Mutating a nanobody against an IS110 family transposase

Our target, from Streptococcus pneumoniae, is an IS110 family transposase, possibly just one domain of it: MDNQVDLKYYIWRYSHALCGIDVAKNKHDVTALNVSGKTVLKPLTFSNNKAGFELLDLSLRQLNQDYLIALEDTGHYAFNLLNFLHEQGYKVYTY

Our starting binder is a nanobody: EVKLVESGGGLVQPGGSLRLSCAASGSSSRLLIMGWYRQTPGKQRDLVADILSDGRTYYGDSVKGRFTISRDNTKNTVYLQMNSLKPEDTAVYYCYGLNVQFRRYWGQGTQVTVSS

Predicted starting complex, target first:
Amino acid sequence: MDNQVDLKYYIWRYSHALCGIDVAKNKHDVTALNVSGKTVLKPLTFSNNKAGFELLDLSLRQLNQDYLIALEDTGHYAFNLLNFLHEQGYKVYTY
Amino acid sequence: EVKLVESGGGLVQPGGSLRLSCAASGSSSRLLIMGWYRQTPGKQRDLVADILSDGRTYYGDSVKGRFTISRDNTKNTVYLQMNSLKPEDTAVYYCYGLNVQFRRYWGQGTQVTVSS
């Protein structure tokens, strides 16, 4: 029996390939799925600073997907990342 | 480690109502998606309803109009209000969650029985 929800279902609901960022104080972890729901970016840790944000941007550009980026709005820990993502024109879903 | 704990199941007559609750514990991070699946013996788990963290909902066709899903993000808790219950709603109801890194979590299930 299939005990797992097909992630393609959620890509359908969001109408985008999905990228999730787990926000923390000094560093973040990113995971990205393609439109079929398969992981296409290994979990990548990047620093909570401009250099880390530029690594994220480079990594996502190489995937050639129109991503929706999901992250929890943790207030000050997420503030600089959110500003960077918006400045670079990413579609962002905060919750 | 996230742990989902359901409550509110039981025995009810046709036409009756039940309210299920499910609380997520073990992490301070809010879940991206919470929801409910149900399973009858010999069948796969079927989606009953889910709710995104922004409040958008989806319902299975057999429950639309009778069930209402809601969540309280501050308590990391999801609710299922089940009205106008029918015998075919009898099942084990499982709480479900998806975190921002797309890891899946399941509750242990709570029995709902709708019988005269």
């Amino acid at each position: 029996m299939d005990n797992q929800v097909d992630l393609k279902y959620y890509i359908w609901r969001y109408s985008h390939a999905l990228c999730g960022i787990d926000v923390a104080k000094n560093k973040h972890d990113v995971t990205a799925l393609n439109v079929s729901g398969k992981t296409v970016l290994k979990p990548l840790t990047f620093s909570n600073n401009k250099a880390g944000f530029e690594l994220l941007d480079l990594s996502l550009r190489q995937l050639n997907q129109d991503y929706l980026i999901a992250l929890e709005d943790t207030g000050h820990y997420a503030f600089n990342l959110l500003n960077f993502l918006h400045e670079q024109g990413y579609k962002v879903y905060t919750y | 480690e996230v742990k989902l704990v359901e409550s509110g199941g039981g025995l009810v007559q046709p036409g009756g109502s039940l309210r299920l609750s499910c609380a997520a514990s073990g992490s301070s991070s809010r879940l991206l998606i919470m929801g409910w699946y149900r399973q009858t013996p010999g069948k796969q788990r079927d989606l009953v309803a889910d709710i995104l963290s922004d409040g958008r909902t989806y319902y299975g066709d057999s429950v639309k109009g009778r069930f209402t899903i809601s969540r309280d993000n501050t308590k990391n808790t999801v609710y299922l209000q089940m009205n106008s219950l029918k015998p075919e709603d009898t099942a084990v109801y499982y709480c479900y969650g998806l975190n921002v890194q797309f890891r899946r979590y399941w509750g242990q299930g709570t029995q709902v029985t709708v019988s005269s």

The site includes a target helix carrying Tyr9, Tyr10, Arg13 and Tyr14, a loop at the start of the chain, and strands carrying Gly20, Asp22, Glu72, Tyr93 and Tyr95. The nanobody meets it with all three CDR loops and some framework. We number each chain sequentially, without an antibody scheme. Every structure and binding effect here is computed, and none is measured. The starting design is our first lead.

The L52V, Y58D variant is built from that lead, and is predicted to be a far weaker binder. The binder's Leu52 and Tyr58, both in CDR2, lie against the target's helix, spanning Trp12 to Tyr14. Shrinking both may strip away too much contact, but the variant has no dependable placement to inspect.

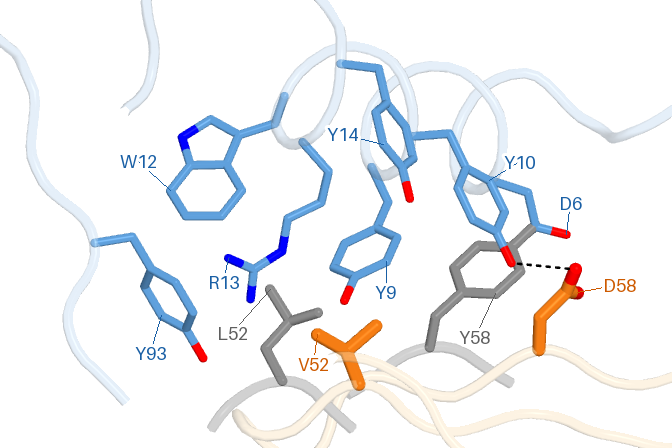
L52V and Y58D near the target's Trp12, Arg13 and Tyr14, with old side chains gray, new ones orange and target residues blue. Dashes in these pictures mark polar contacts in a single prediction; a bond that most other predictions lack is treated as absent in the text.

The binder bearing Y58N is predicted to stick better than the current lead. Asn58 gives up the tyrosine's contact with the target's Trp12, keeps Arg13, and adds a hydrogen bond to Tyr9. A well-placed amide seems worth more here than a ring. We carry Y58N forward.

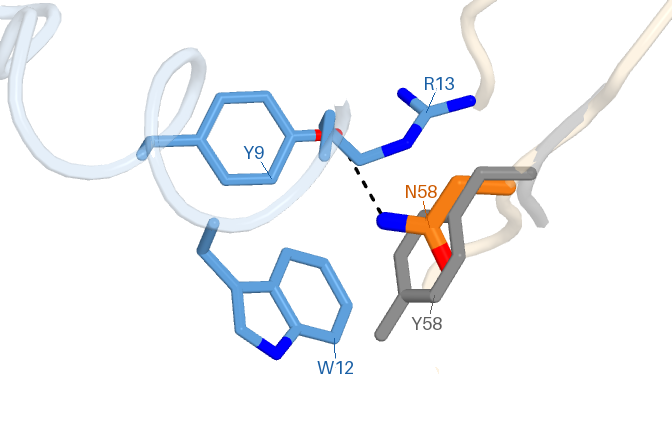
Y58N with the target's Tyr9, Trp12 and Arg13.

Next we compare S28D with R104L against the current lead, and modelled binding is far worse, with no reliable complex. The binder's Ser28, in CDR1, only grazes the target's Glu72, which an aspartate might repel. In CDR3, Arg104 hydrogen-bonds to the backbone of the target's Val5, as a leucine side chain cannot. Either mutation could be responsible.

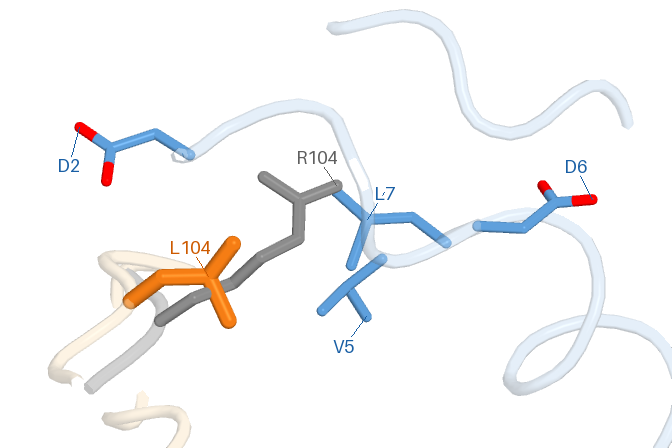
R104L with the target's Val5 and Leu7.

What S29H with F102L does to predicted binding is weaken it greatly, leaving the docking uncertain. The binder's Ser29 is peripheral, but its Phe102 nestles among the target's Leu7, Leu18, Gly20, Thr31 and Leu33. Leucine may underfill that largely hydrophobic patch, though the histidine could also matter.

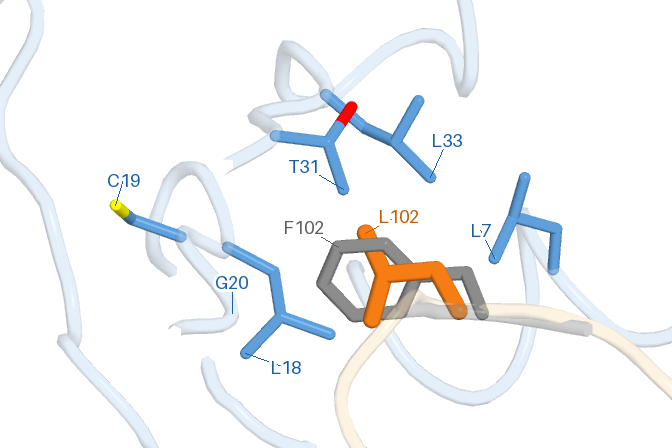
F102L among the target's Leu7, Leu18, Gly20, Thr31 and Leu33.

The L32F, R104E variant comes out as a stronger predicted binder than the current lead. In CDR1, Phe32 keeps the leucine's contacts with the target's Tyr14, Tyr93 and Tyr95 and also reaches Ala70, plausibly filling this aromatic cluster better. Glu104 trades the target's Leu7 for Asn3 and, despite the reversed charge, still hydrogen-bonds to the Val5 backbone. We cannot divide the credit, and both go forward.

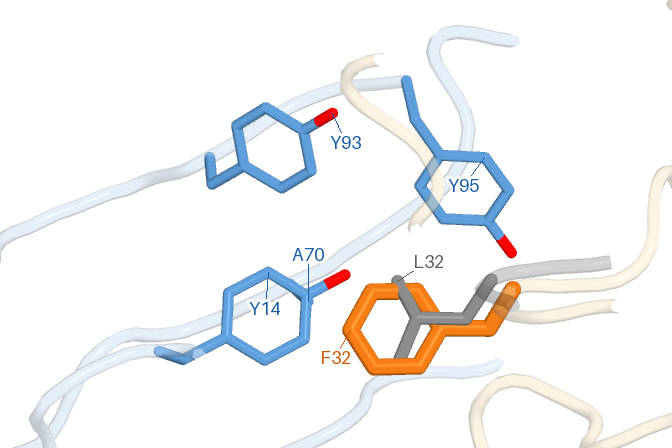
L32F with the target's Tyr14, Ala70, Tyr93 and Tyr95.

With E104M, the binder is expected to hold far less well than the current lead, and finds no convincing position. Methionine cannot replace the glutamate's hydrogen bond to the backbone of the target's Val5. Since arginine and glutamate both serve here, while the leucine and methionine variants fare badly, polarity probably matters more than the sign of the charge.

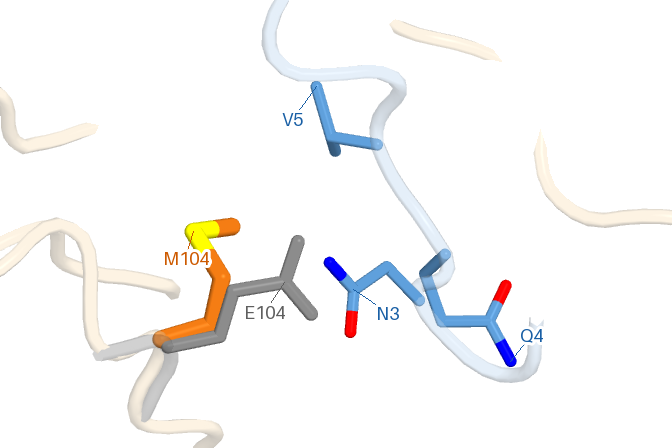
E104M, laid onto the earlier design's pose, by the target's Asn3, Gln4 and Val5.

For D54G with Q101R, computed binding is worse than the current lead's. Arg101, in CDR3, forms salt bridges with the target's Asp22 and Asp29, but loses the glutamine's hydrogen bonds to Thr31 and the Gly20 and Asp29 backbones. Gly54, in CDR2, keeps a backbone hydrogen bond to the target's Tyr93 but no longer rests against it. The salt bridges apparently do not repay the combined losses.

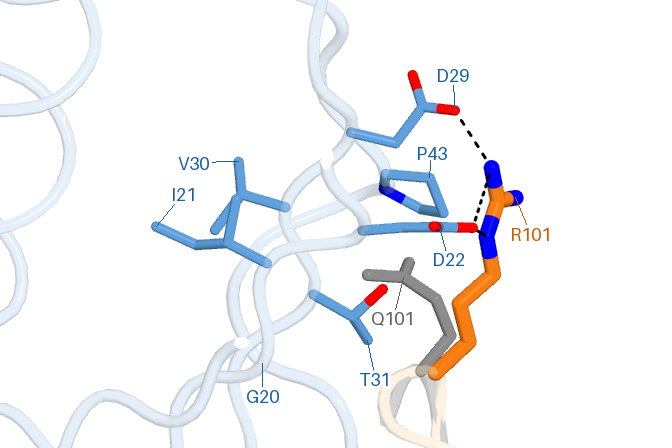
Q101R with the target's Gly20, Asp22, Asp29 and Thr31.

The pair S53I and N58W weakens predicted binding sharply, and no trustworthy complex emerges. The binder's Ser53 hydrogen-bonds to the target's Tyr14 and Tyr93, and its Asn58 to Tyr9. Larger, greasier side chains probably disrupt these bonds to the tyrosines.

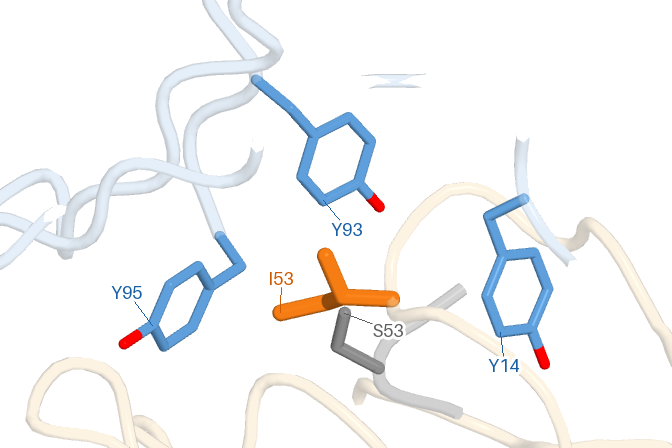
S53I with the target's Tyr14, Tyr93 and Tyr95.

The Q101P variant is modelled as a far weaker binder than the current lead, without a settled position on the target. Proline cannot make the glutamine's hydrogen bonds around the target's Gly20, Asp29 and Thr31, and its rigid ring may also distort CDR3.

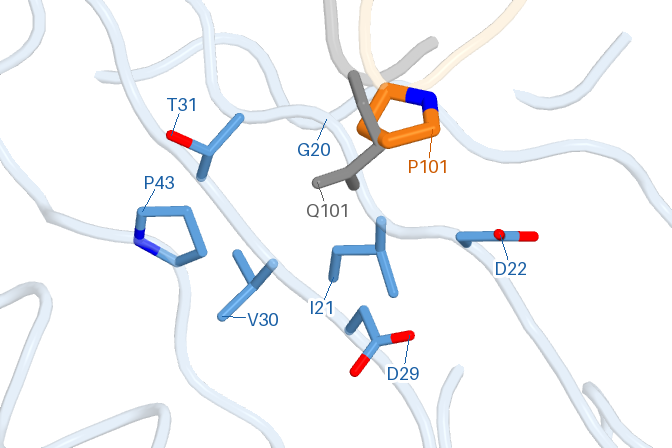
Q101P near the target's Gly20, Asp22, Asp29 and Thr31.

The binder bearing L52F is predicted to stick far worse than the current lead. Phe52 still touches the target's Tyr10 and Tyr14 but loses Arg13. The binder's Asp50 also loses its salt bridge to that arginine, and its Arg56 a hydrogen bond to the arginine's backbone. The ring seems to unsettle its neighbors.

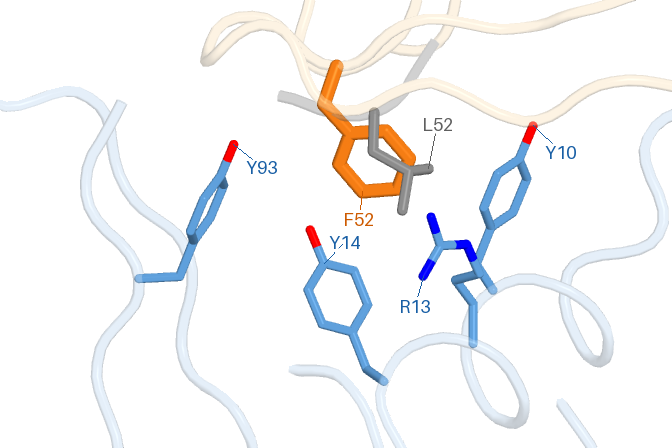
L52F with the target's Tyr10, Arg13 and Tyr14.

Set against the current lead, L52Y with D54G gives far worse computed binding and no credible docking. The binder's Gly54 gave a recognizable complex earlier, so suspicion falls on Tyr52, another ring that may crowd the target's Tyr10, Arg13 and Tyr14. This pair alone cannot prove it.

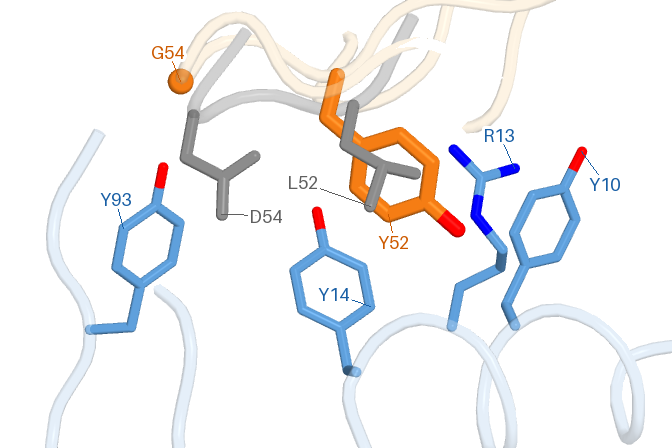
L52Y and D54G, laid onto the earlier design's pose, near the target's Arg13, Tyr14 and Tyr93.

What S28G does to predicted binding is leave it about as it is. The binder's serine only brushes the target's Glu72, and glycine makes no lasting contact, so there seems little to lose. We keep the current lead.

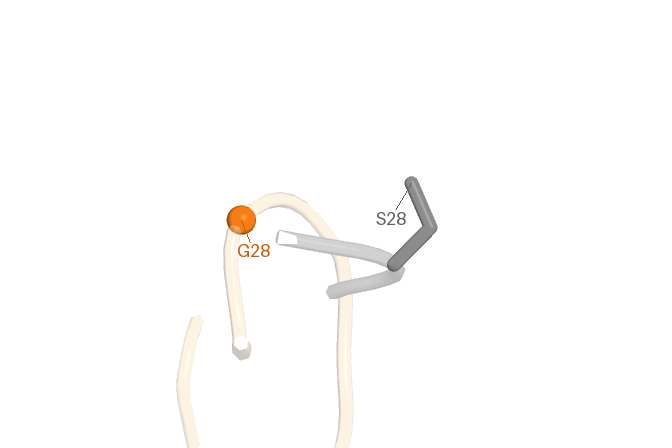
S28G, with the old binder laid onto the new pose and no target residue near enough to draw.

The L52R variant is predicted to be far weaker than the current lead, with no dependable placement. It puts a long, positive side chain where the binder's leucine touches the target's Tyr10, Tyr14 and positively charged Arg13. Crowding and repulsion are both plausible.

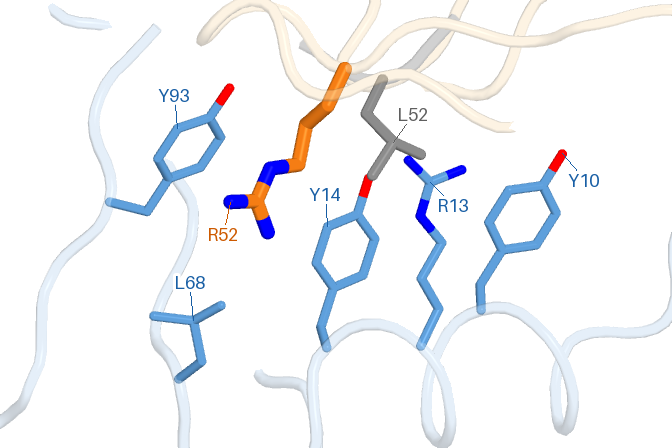
L52R near the target's Tyr10, Arg13 and Tyr14.

Carrying F32I and V100N, the binder is expected to hold less well than the current lead. Ile32 gains a backbone hydrogen bond to the target's Tyr14 but loses Ala70 and Tyr93. Asn100, in CDR3, hydrogen-bonds to the target's Tyr95 and Ile21 backbone, but gives up the valine's contacts with Asp22 and Ala70. Across the pair, new hydrogen bonds seem a poor exchange for close nonpolar fit.

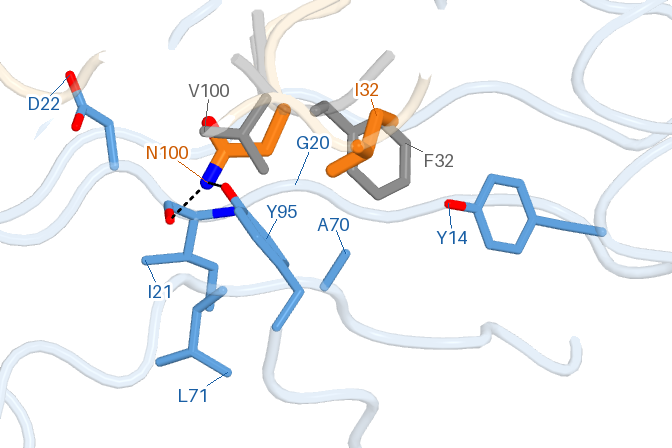
F32I and V100N with the target's Tyr14, Ile21, Ala70 and Tyr95.

For S29F with I33L, modelled binding is far worse than the current lead's, and the complex is unresolved. In CDR1, Ser29 skims the target's Glu72 and Ile33 leans on Tyr10. Added bulk or altered branching might disturb the loop, but the contacts do not explain so large a drop.

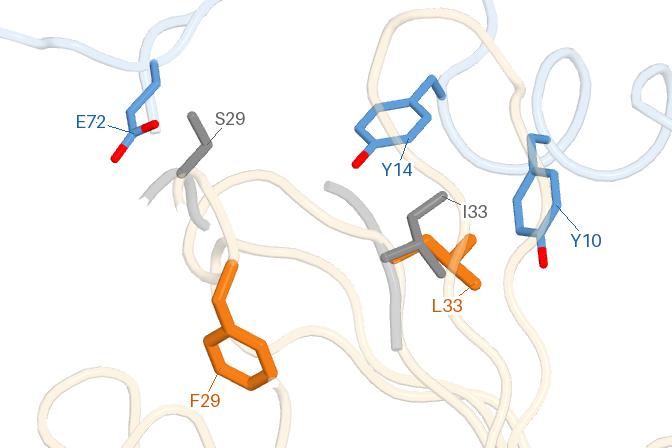
S29F and I33L, laid onto the earlier design's pose, near the target's Tyr10, Tyr14 and Glu72.

Together, L52D and S53N strengthen predicted binding. Asp52 exchanges the leucine's nonpolar contacts for a hydrogen bond to the target's Tyr14, while Asn53 drops the serine's hydrogen bonds and simply rests on Tyr95. A short, acidic side chain may suit the neighborhood of the target's Arg13, although no salt bridge from Asp52 appears. With contacts lost as well as gained, the explanation is incomplete and neither mutation gets sole credit. Both go forward.

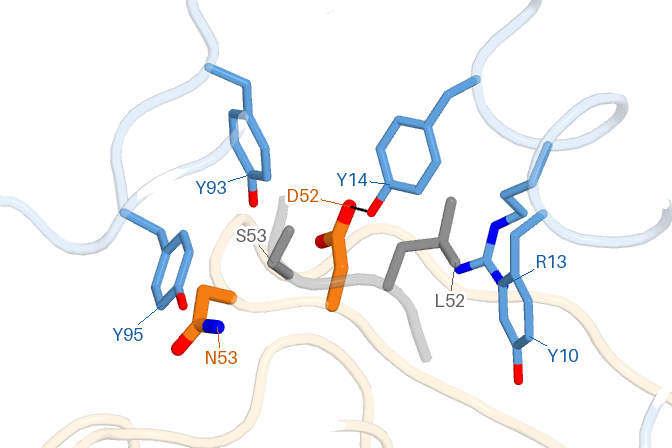
L52D and S53N with the target's Arg13, Tyr14, Tyr93 and Tyr95.

The V100M variant is computed to be a far weaker binder than the current lead. Met100 keeps the target's Ala70 and Tyr95 and reaches Leu71, but leaves Gly20 and Asp22. The binder's Arg30 also loses its backbone hydrogen bond to the target's Glu72, and its Phe32 loses Tyr95. The longer side chain probably pushes CDR1 out of place.

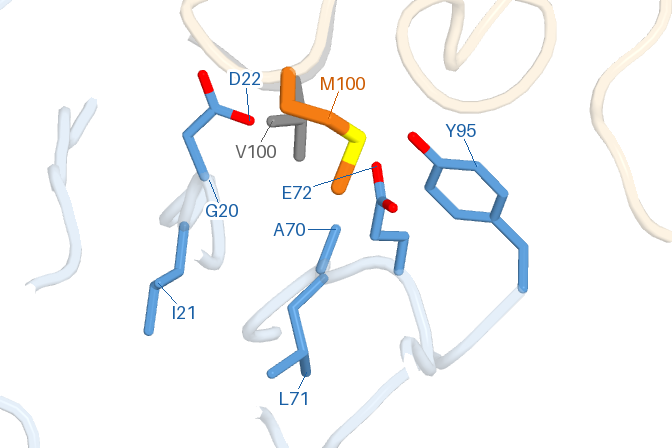
V100M with the target's Gly20, Asp22, Ala70, Leu71 and Tyr95.

The binder bearing F32L and Q101F is predicted to stick worse than the current lead. Leu32 loses the target's Tyr14 and Ala70. Phe101 spreads over more of the target's strands but forfeits the hydrogen bond to Thr31, and the binder's Phe102 slips from the target's Leu7 and Gly20. Either mutation could account for the decline.

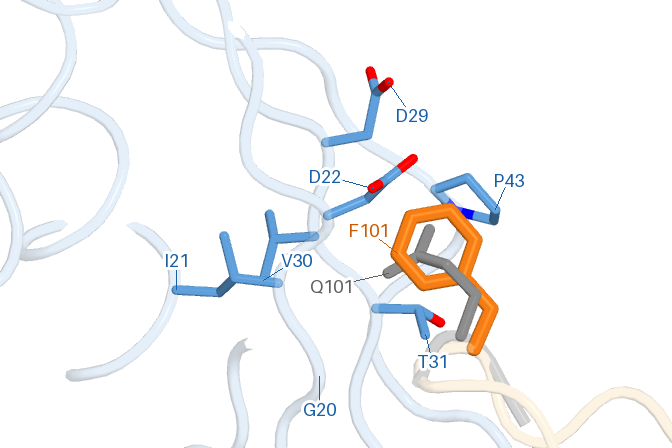
Q101F with the target's Gly20, Asp22, Asp29, Val30 and Thr31.

Our best design overall thus carries L32F, L52D, S53N, Y58N and R104E. It is predicted to bind far better than the start, with a confidently modelled interface: EVKLVESGGGLVQPGGSLRLSCAASGSSSRLFIMGWYRQTPGKQRDLVADIDNDGRTNYGDSVKGRFTISRDNTKNTVYLQMNSLKPEDTAVYYCYGLNVQFREYWGQGTQVTVSS

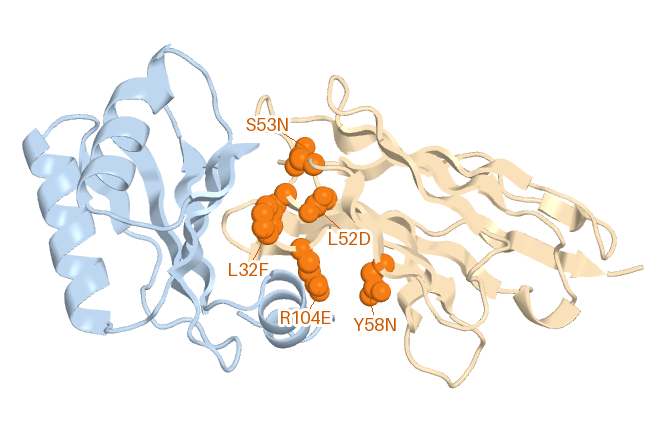
The whole final complex, target pale blue and binder pale orange, with side chains that differ from the start as orange spheres.

So what does this target want? On its hydrophobic and aromatic surfaces, the predictions favor a close fit: the binder's Phe32 among the tyrosines, a compact Val100 by Gly20 and Ala70, and Phe102 in the leucine patch. Support for both phenylalanines comes from paired mutations. The binder's Arg30 and Asp50, never varied, supply salt bridges to the target's Glu72 and Arg13.

Elsewhere the predictions favor polar side chains on the binder: short ones at 52, 53 and 58 in CDR2, glutamine at 101 for the target's Thr31, and a hydrogen-bonding residue at 104 for the target's Val5 backbone. They argue against rings or arginine at binder position 52, methionine at 100, proline at 101 and a nonpolar residue at 104.